The target is an SMI1/KNR4 family protein from Cystobacterineae.

Target sequence: MLGATQLPVLEVKGPQRFTAPEELLDAAEKALGVTLPGSYREFAKRYGFGEVGGMFTVHVPVPAGAQPGCAGLVGLSRELAGELVEDVDRQALDLRPDGTPGLVRRLVPFGTSSNGDVMAWDPAAASGPGELWIYLVSPRSGGVWRAAPNMAVFLAKAREPGLGGMMDRMRTRLPATFVPRPFTAG

Starting binder sequence: KMTVEDLEKILKKEFKKQGVKKWYIEKKGGKLFVNFSAEGLDPLEQINVHRTFRKALREYLAKQ

The two are predicted to dock like this:
């Protein structure tokens, strides 16, 4: 086990006006029907909604009525899950190396990349106590990758050359930064 | 049948509407590539740009 069970420290760049409290995380868990991974819960409570390393936007639960609806985890997840199913139905998604149609249909999205990649959990793939495998799906360039066993490992790999092999990005490595992003409260 | 020109017309309209400034379509080795960047848009707008691209691509592929 790459022993990243604690989230890496990120330099927060900008005003951090929101982090997701336990009650919103519990509500999102019920709404999505998935046990939210412990490492993601820790991220959501510590950092909130925003962009990691200038590339990955992580969505967290937000108060009811927030706009747009996909600003929060539940809204994002439902919209992107529907789009992934459409991509599979249309055979418009290269599933290699780690994907199957069944896997993609069950993915629970929770974030995106600046290139349109989708960050998602497989609720059928426990990666440890209270953790689910994180997948990256790239509709634009093709591919489904089993990226990381938890959020701490994901963030650590993002700092490595080639994103630590989380997807086919041979020259990419990302800074340890978090940029909080706004949403409109309802 | 939907041509590459038809796809380009759809993307031109939608990308202009959403503020995508630079983009183009090219064909390399018999494969179609749509090059664009949503950089500079807020994260939710970036999501919408990529969804627009995926919808247009799905329609194009379905009509081949």
């Amino acid at each position: 086990m790459l022993g990243a069970t604690q989230l890496p420290v990120l330099e927060v760049k900008g005003p951090q006006r929101f982090t997701a409290p336990e009650e919103l995380l519990d509500a999102a868990e019920k709404a999505l029907g998935v046990t939210l991974p412990g490492s993601y819960r820790e991220f959501a409570k510590r950092y909130g909604f925003g962009e990691v390393g200038g590339m990955f936007t992580v969505h967290v639960p937000v108060p009811a009525g927030a706009q747009p609806g996909c600003a929060g985890l539940v809204g994002l997840s439902r919209e992107l899950a529907g789009e992934l199913v459409e991509d599979v139905d249309r055979q418009a998604l290269d599933l290699r190396p780690d994907g199957t149609p069944g896997l993609v249909r069950r993915l629970v999205p929770f974030g995106t990349s600046s290139n349109g990649d989708v960050m998602a959990w497989d609720p059928a793939a426990a990666s440890g106590p209270g953790e689910l495998w994180i997948y990256l799906v790239s509709p634009r360039s093709g591919g489904v990758w089993r990226a990381a066993p938890n959020m701490a490992v994901f963030l650590a790999k993002a700092r490595e050359p080639g994103l630590g092999g989380m997807m086919d990005r041979m020259r990419t490595r990302l800074p340890a930064t978090f940029v909080p992003r706004p949403f409109t409260a309802g | 049948k939907m041509t590459v020109e038809d796809l380009e017309k759809i993307l031109k309209k939608e990308f202009k509407k959403q503020g995508v400034k630079k983009w183009y379509i090219e064909k390399k080795g018999g494969k179609l590539f749509v090059n664009f960047s949503a950089e500079g848009l807020d994260p939710l707008e970036q999501i919408n740009v990529h969804r627009t691209f995926r919808k247009a691509l799905r329609e194009y592929l379905a009509k081949q």

Every structure and effect described here is predicted, and none rests on binding measurements.

## Variant 1: H50F

H50F sends computed binding sharply up. The binder's H50, on its second helix, hydrogen-bonds to the backbone of target S114 and G116. Phenylalanine gives up those bonds and lies against target L80, E83, G116 and V118, while binder F36 moves its backbone hydrogen bond from target R140 to N115. Covering the nonpolar L80 and V118 is probably worth more than the lost bonds. This variant becomes the parent, the design on which further substitutions are made and judged.

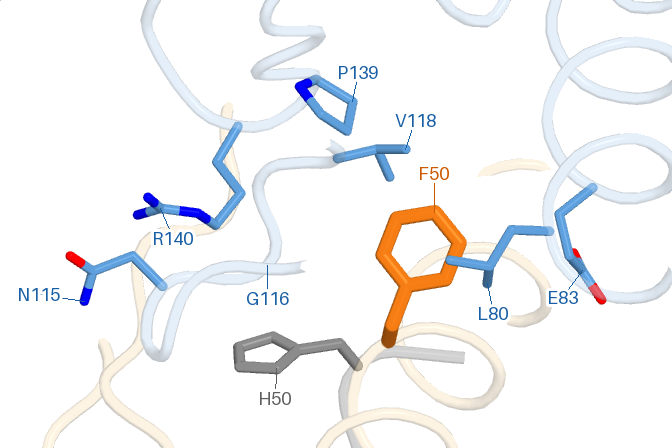
H50F near target L80, G116 and V118, with the old side chain gray, the new one orange and target residues blue. The close-ups each come from a single predicted structure, whose polar contacts are dashed; a bond that most other predictions lack is treated as absent in the text.

## Variant 2: L61I

With L61I, computed binding goes up again. Both side chains touch target A92 from the end of the same helix, and binder R58 gains a hydrogen bond to the backbone of target E83. Isoleucine may seat the helix better, though the contacts say little about why. The parent now includes I61.

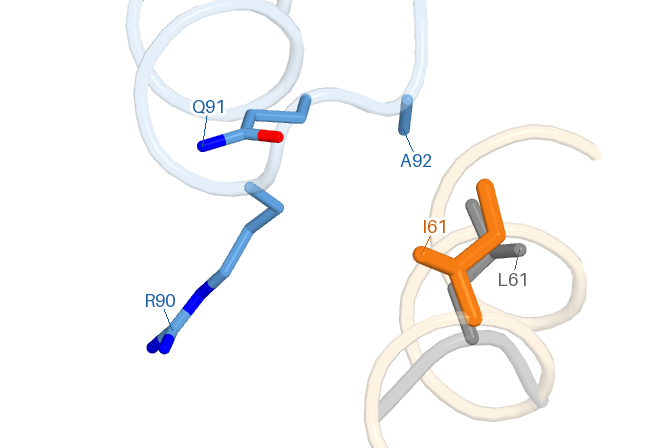
L61I beside target R90, Q91 and A92.

## Variant 3: P43N

Computed binding goes far down with P43N. At the start of the helix, proline rests on target F49, T57 and R181. Asparagine instead hydrogen-bonds to target E51 and the G54 backbone. The binder shifts, and its K31 loses a salt bridge to target D94. In this setting, the new bonds apparently cannot repay the lost contacts.

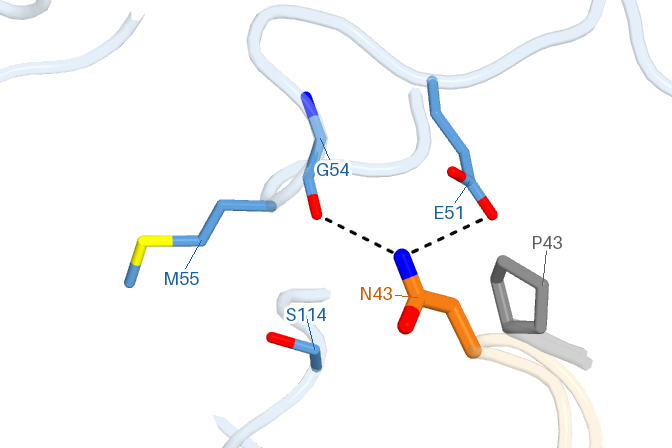
P43N near target E51 and G54, with the old binder laid onto the new pose.

## Variant 4: K31L

K31L brings computed binding down. On the binder's second strand, K31 pairs with target D94, although it also sits near the like-charged R96. Leucine hardly reaches D94. The attraction seems to outweigh the repulsion, so the lysine stays.

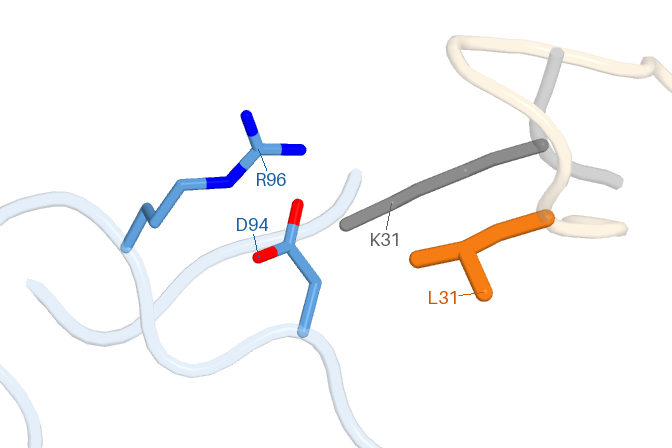
K31L beside target D94 and R96.

## Variant 5: A38Y

For A38Y, computed binding goes down steeply. The binder's loop residue A38 shares a backbone hydrogen bond with target S114, whereas tyrosine only leans on that residue. The binder repositions, with its K31 leaving target D94 for D168. The ring may be too bulky for so close an approach.

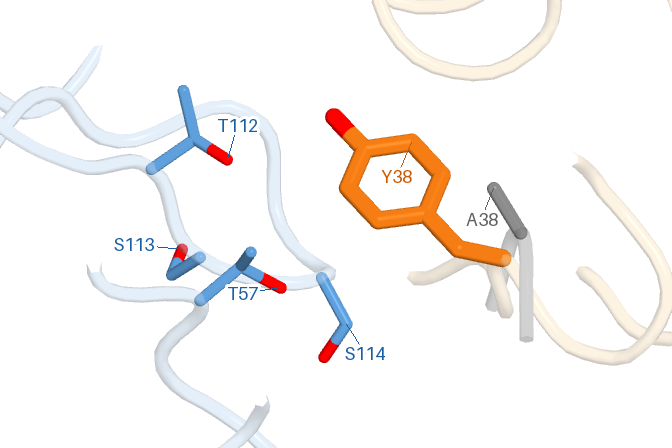
A38Y near target T112, S113 and S114, with the old binder laid onto the new pose.

## Variant 6: A38S+P43N+I47F

Together, A38S+P43N+I47F drive computed binding far up. Binder S38 has no stable contact, and N43 again bonds to target E51 and G54. In the helix, I47 touches target C70 and L76, but F47 lies across L80, T112, S113, G116 and V118. The binder shifts, so that its F50 now meets target N115, G116 and R140, and its D42 pairs with target R181.

An aromatic ring thus still covers L80 and V118, from a different position. No single substitution can take the credit, but P43N was costly alone, so its effect evidently depends on its companions. All three enter the parent.

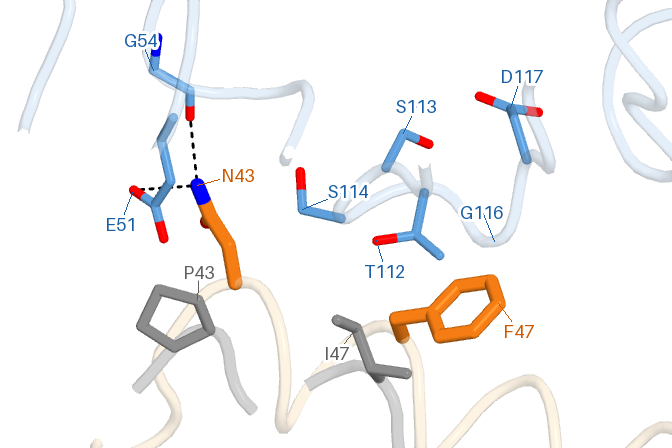
I47F and P43N near target E51, G54, T112 and G116, with the old binder laid onto the new pose.

## Variant 7: L44M+F50V+R58Q

L44M+F50V+R58Q takes computed binding a long way down. Binder M44 adds a contact with target H59, and V50 keeps the neighbors of F50. The larger change is at 58, where arginine forms salt bridges with target E86 and D87 and engages R90, while glutamine touches only A92. Losing that charge is a plausible cause, though it is not isolated here.

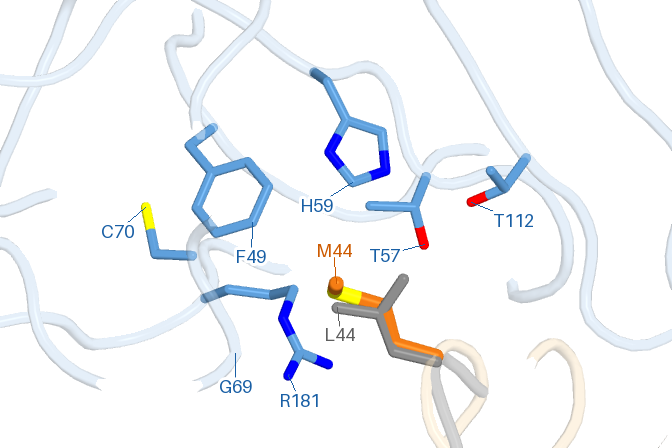
L44M near target T57, H59 and R181.

## Variant 8: F33W+F47M+R58E

Computed binding goes down heavily with F33W+F47M+R58E, and no reliable pose emerges. In the parent, binder F33 rests on target R140, F47 covers L80 and V118, and R58 pairs with E86 and D87. Glutamate could be repelled by those acids, but the other two substitutions may contribute as well.

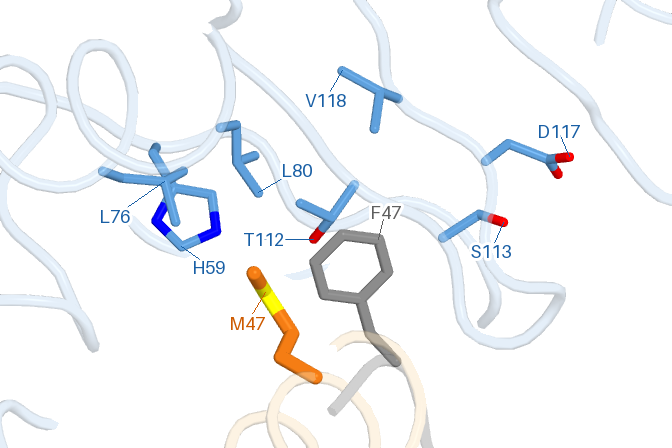
F47M near target L80, T112 and V118, with the variant laid onto the parent's pose.

## Variant 9: D42P+R54I+R58M

After D42P+R54I+R58M, computed binding is far down, and the binder's placement is uncertain. Each replaced residue forms a salt bridge in the parent: D42 with target R181, R54 with D87, and R58 with E86 and D87. Uncharged replacements cannot make these pairs, which likely explains the drop without showing which matters most.

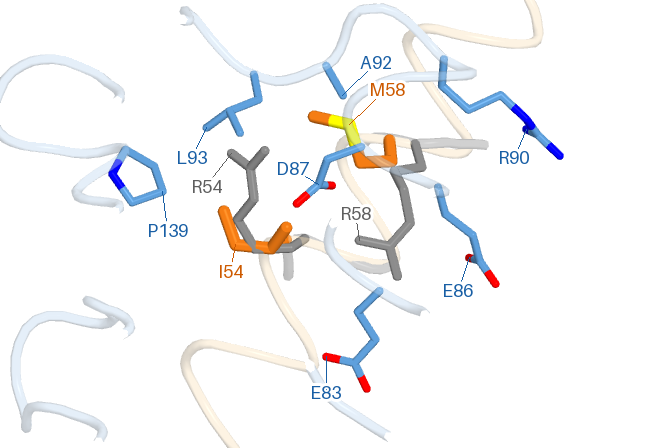
R58M and R54I near target E86, D87 and P139, with the variant laid onto the parent's pose.

## Variant 10: L44R

L44R leaves computed binding about level. Leucine, early in the binder's helix, touches target T57 and R181. Arginine keeps T57, reaches F49 and hydrogen-bonds to the G69 backbone. The exchange looks even, and the parent retains L44.

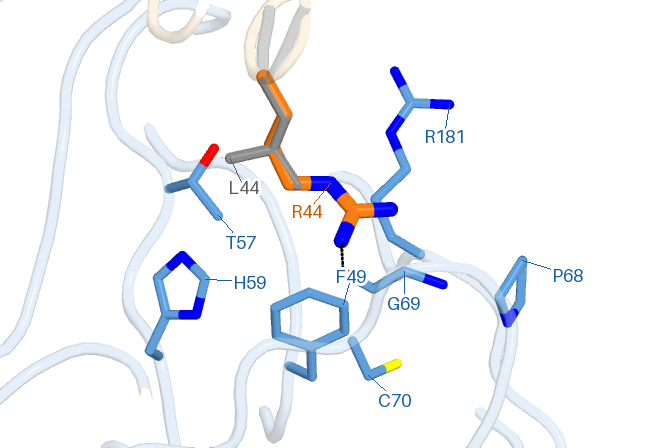
L44R among target F49, T57, G69 and R181.

## Variant 11: R54G

R54G pushes computed binding far down. From the middle of the helix, R54 pairs with target D87, hydrogen-bonds to the A92 backbone and lies against P139. Glycine keeps none of this, and the binder's strand also loses its contacts from K31 to target D94 and from F33 to R140. The arginine may help hold this whole side in place.

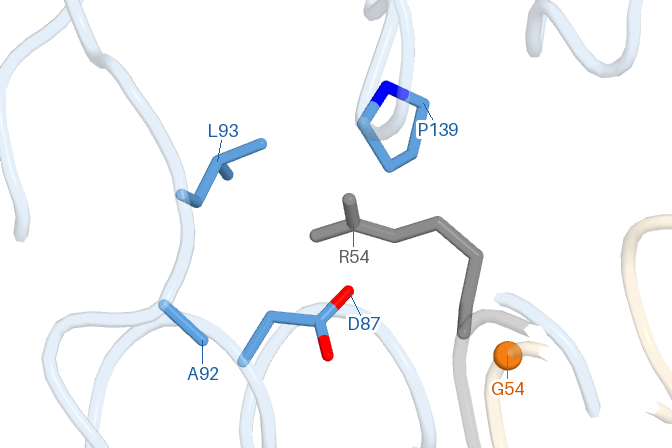
R54G near target D87, A92 and P139.

## Variant 12: R58K

With R58K, computed binding goes down by a wide margin. Lysine keeps the salt bridge to target D87 but loses E86 and R90, and the same strand contacts disappear. Positive charge alone seems insufficient, perhaps because arginine's broad, forked tip can engage both acids at once.

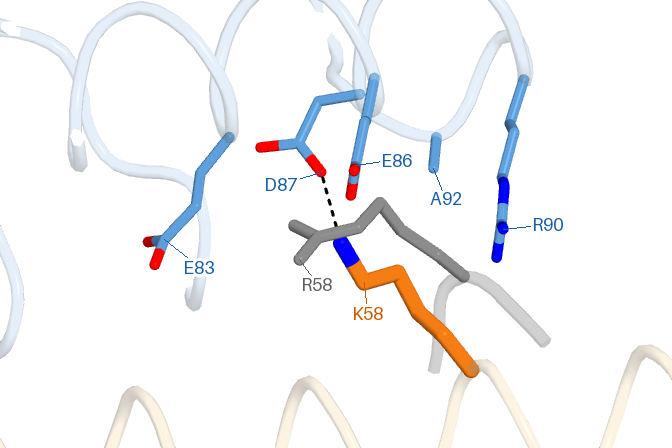
R58K near target E86, D87 and R90.

## Variant 13: N43H+F50Q+R58V

The combination N43H+F50Q+R58V moves computed binding down. Binder H43 keeps the hydrogen bond to target E51 but not the one to G54, and Q50 loses target R140. V58 touches target E86, R90 and A92 without salt bridges. Binder K55 newly pairs with target E83, which might help explain why this costs less than R58K, although the effects cannot be separated.

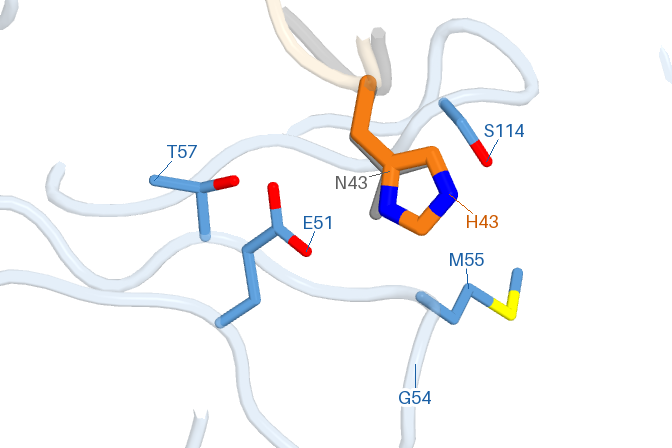
N43H beside target E51, G54 and S114.

## Variant 14: R51F

Computed binding goes sharply down for R51F, with no dependable pose. The binder's R51 lies against target L80 while pairing with E79 and E83. A ring could suit the leucine but cannot balance the acids, so this helix position probably needs its charge.

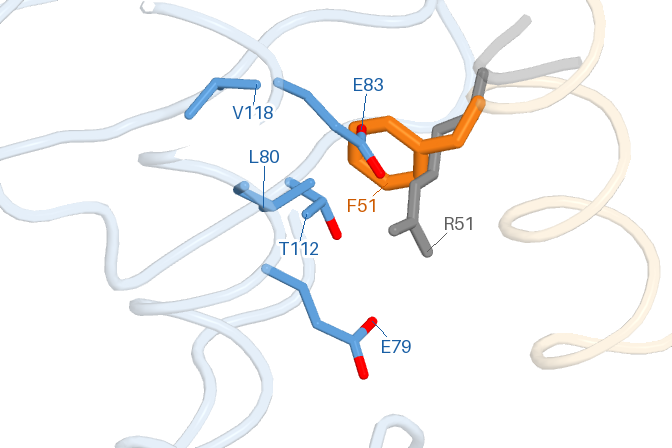
R51F near target E79, L80 and E83, with the variant laid onto the parent's pose.

## Variant 15: N43Q

Computed binding holds roughly steady with N43Q. The longer amide preserves the hydrogen bonds to target E51 and the G54 backbone and adds a contact with M55. Either amide seems to serve, and N43 stays in the parent.

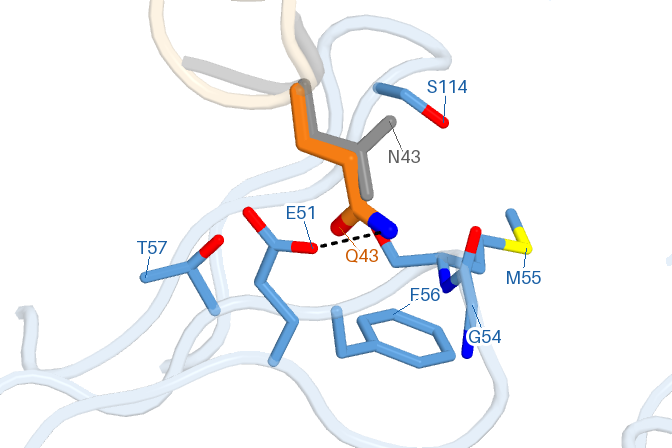
N43Q near target E51, G54 and M55.

## Variant 16: R54V

R54V sends computed binding steeply down. Valine touches target P139 and R140, but cannot make arginine's bonds to D87 and A92. Nonpolar contact appears to be a poor substitute, even with binder K55 now pairing with target E83.

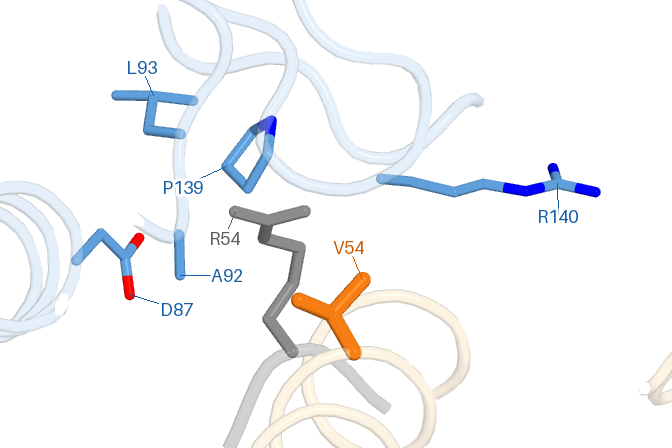
R54V near target D87, P139 and R140.

## Variant 17: R54T

With R54T, too, computed binding goes far down. Threonine touches only target R140, and its hydroxyl recovers neither of arginine's bonds. As with glycine and valine, binder K31 and F33 lose their partners. All three results suggest that this position needs reach and positive charge.

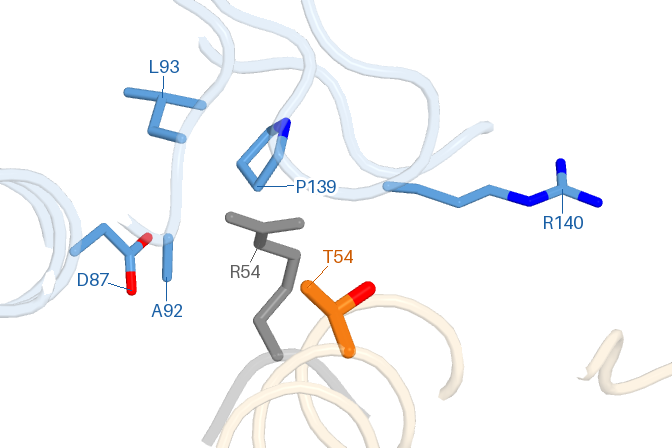
R54T near target D87, A92 and R140.

## What the target wants

The best design is variant 6, which carries A38S+P43N+I47F+H50F+L61I. Its computed binding is far above that of the starting binder, and its interface is predicted with confidence.

Final binder sequence: KMTVEDLEKILKKEFKKQGVKKWYIEKKGGKLFVNFSSEGLDNLEQFNVFRTFRKALREYIAKQ

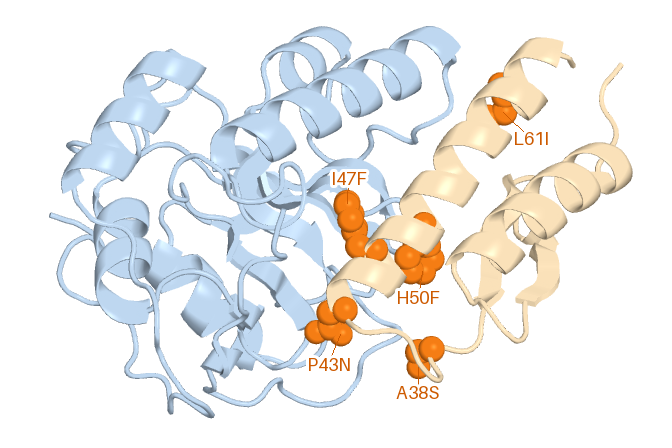
The final complex, with the target pale blue, the binder pale orange and side chains that differ from the start shown as orange spheres.

The predictions favor a helix that combines aromatic packing with a row of arginines. Binder F47 covers target L80 and V118, and F50 lies against N115, G116 and R140, although the ring at 47 was never tested alone. Binder R51 pairs with target E79 and E83, R54 with D87, and R58 with E86 and D87.

Around this core, the predictions favor isoleucine over leucine at binder position 61, and lysine at 31 facing target D94. In the final pose, binder position 43 accepts either amide and 44 accepts leucine or arginine. They argue against a bulky ring at 38, P43N without its companion substitutions, and replacing any of the three arginines, even with lysine in the case of R58.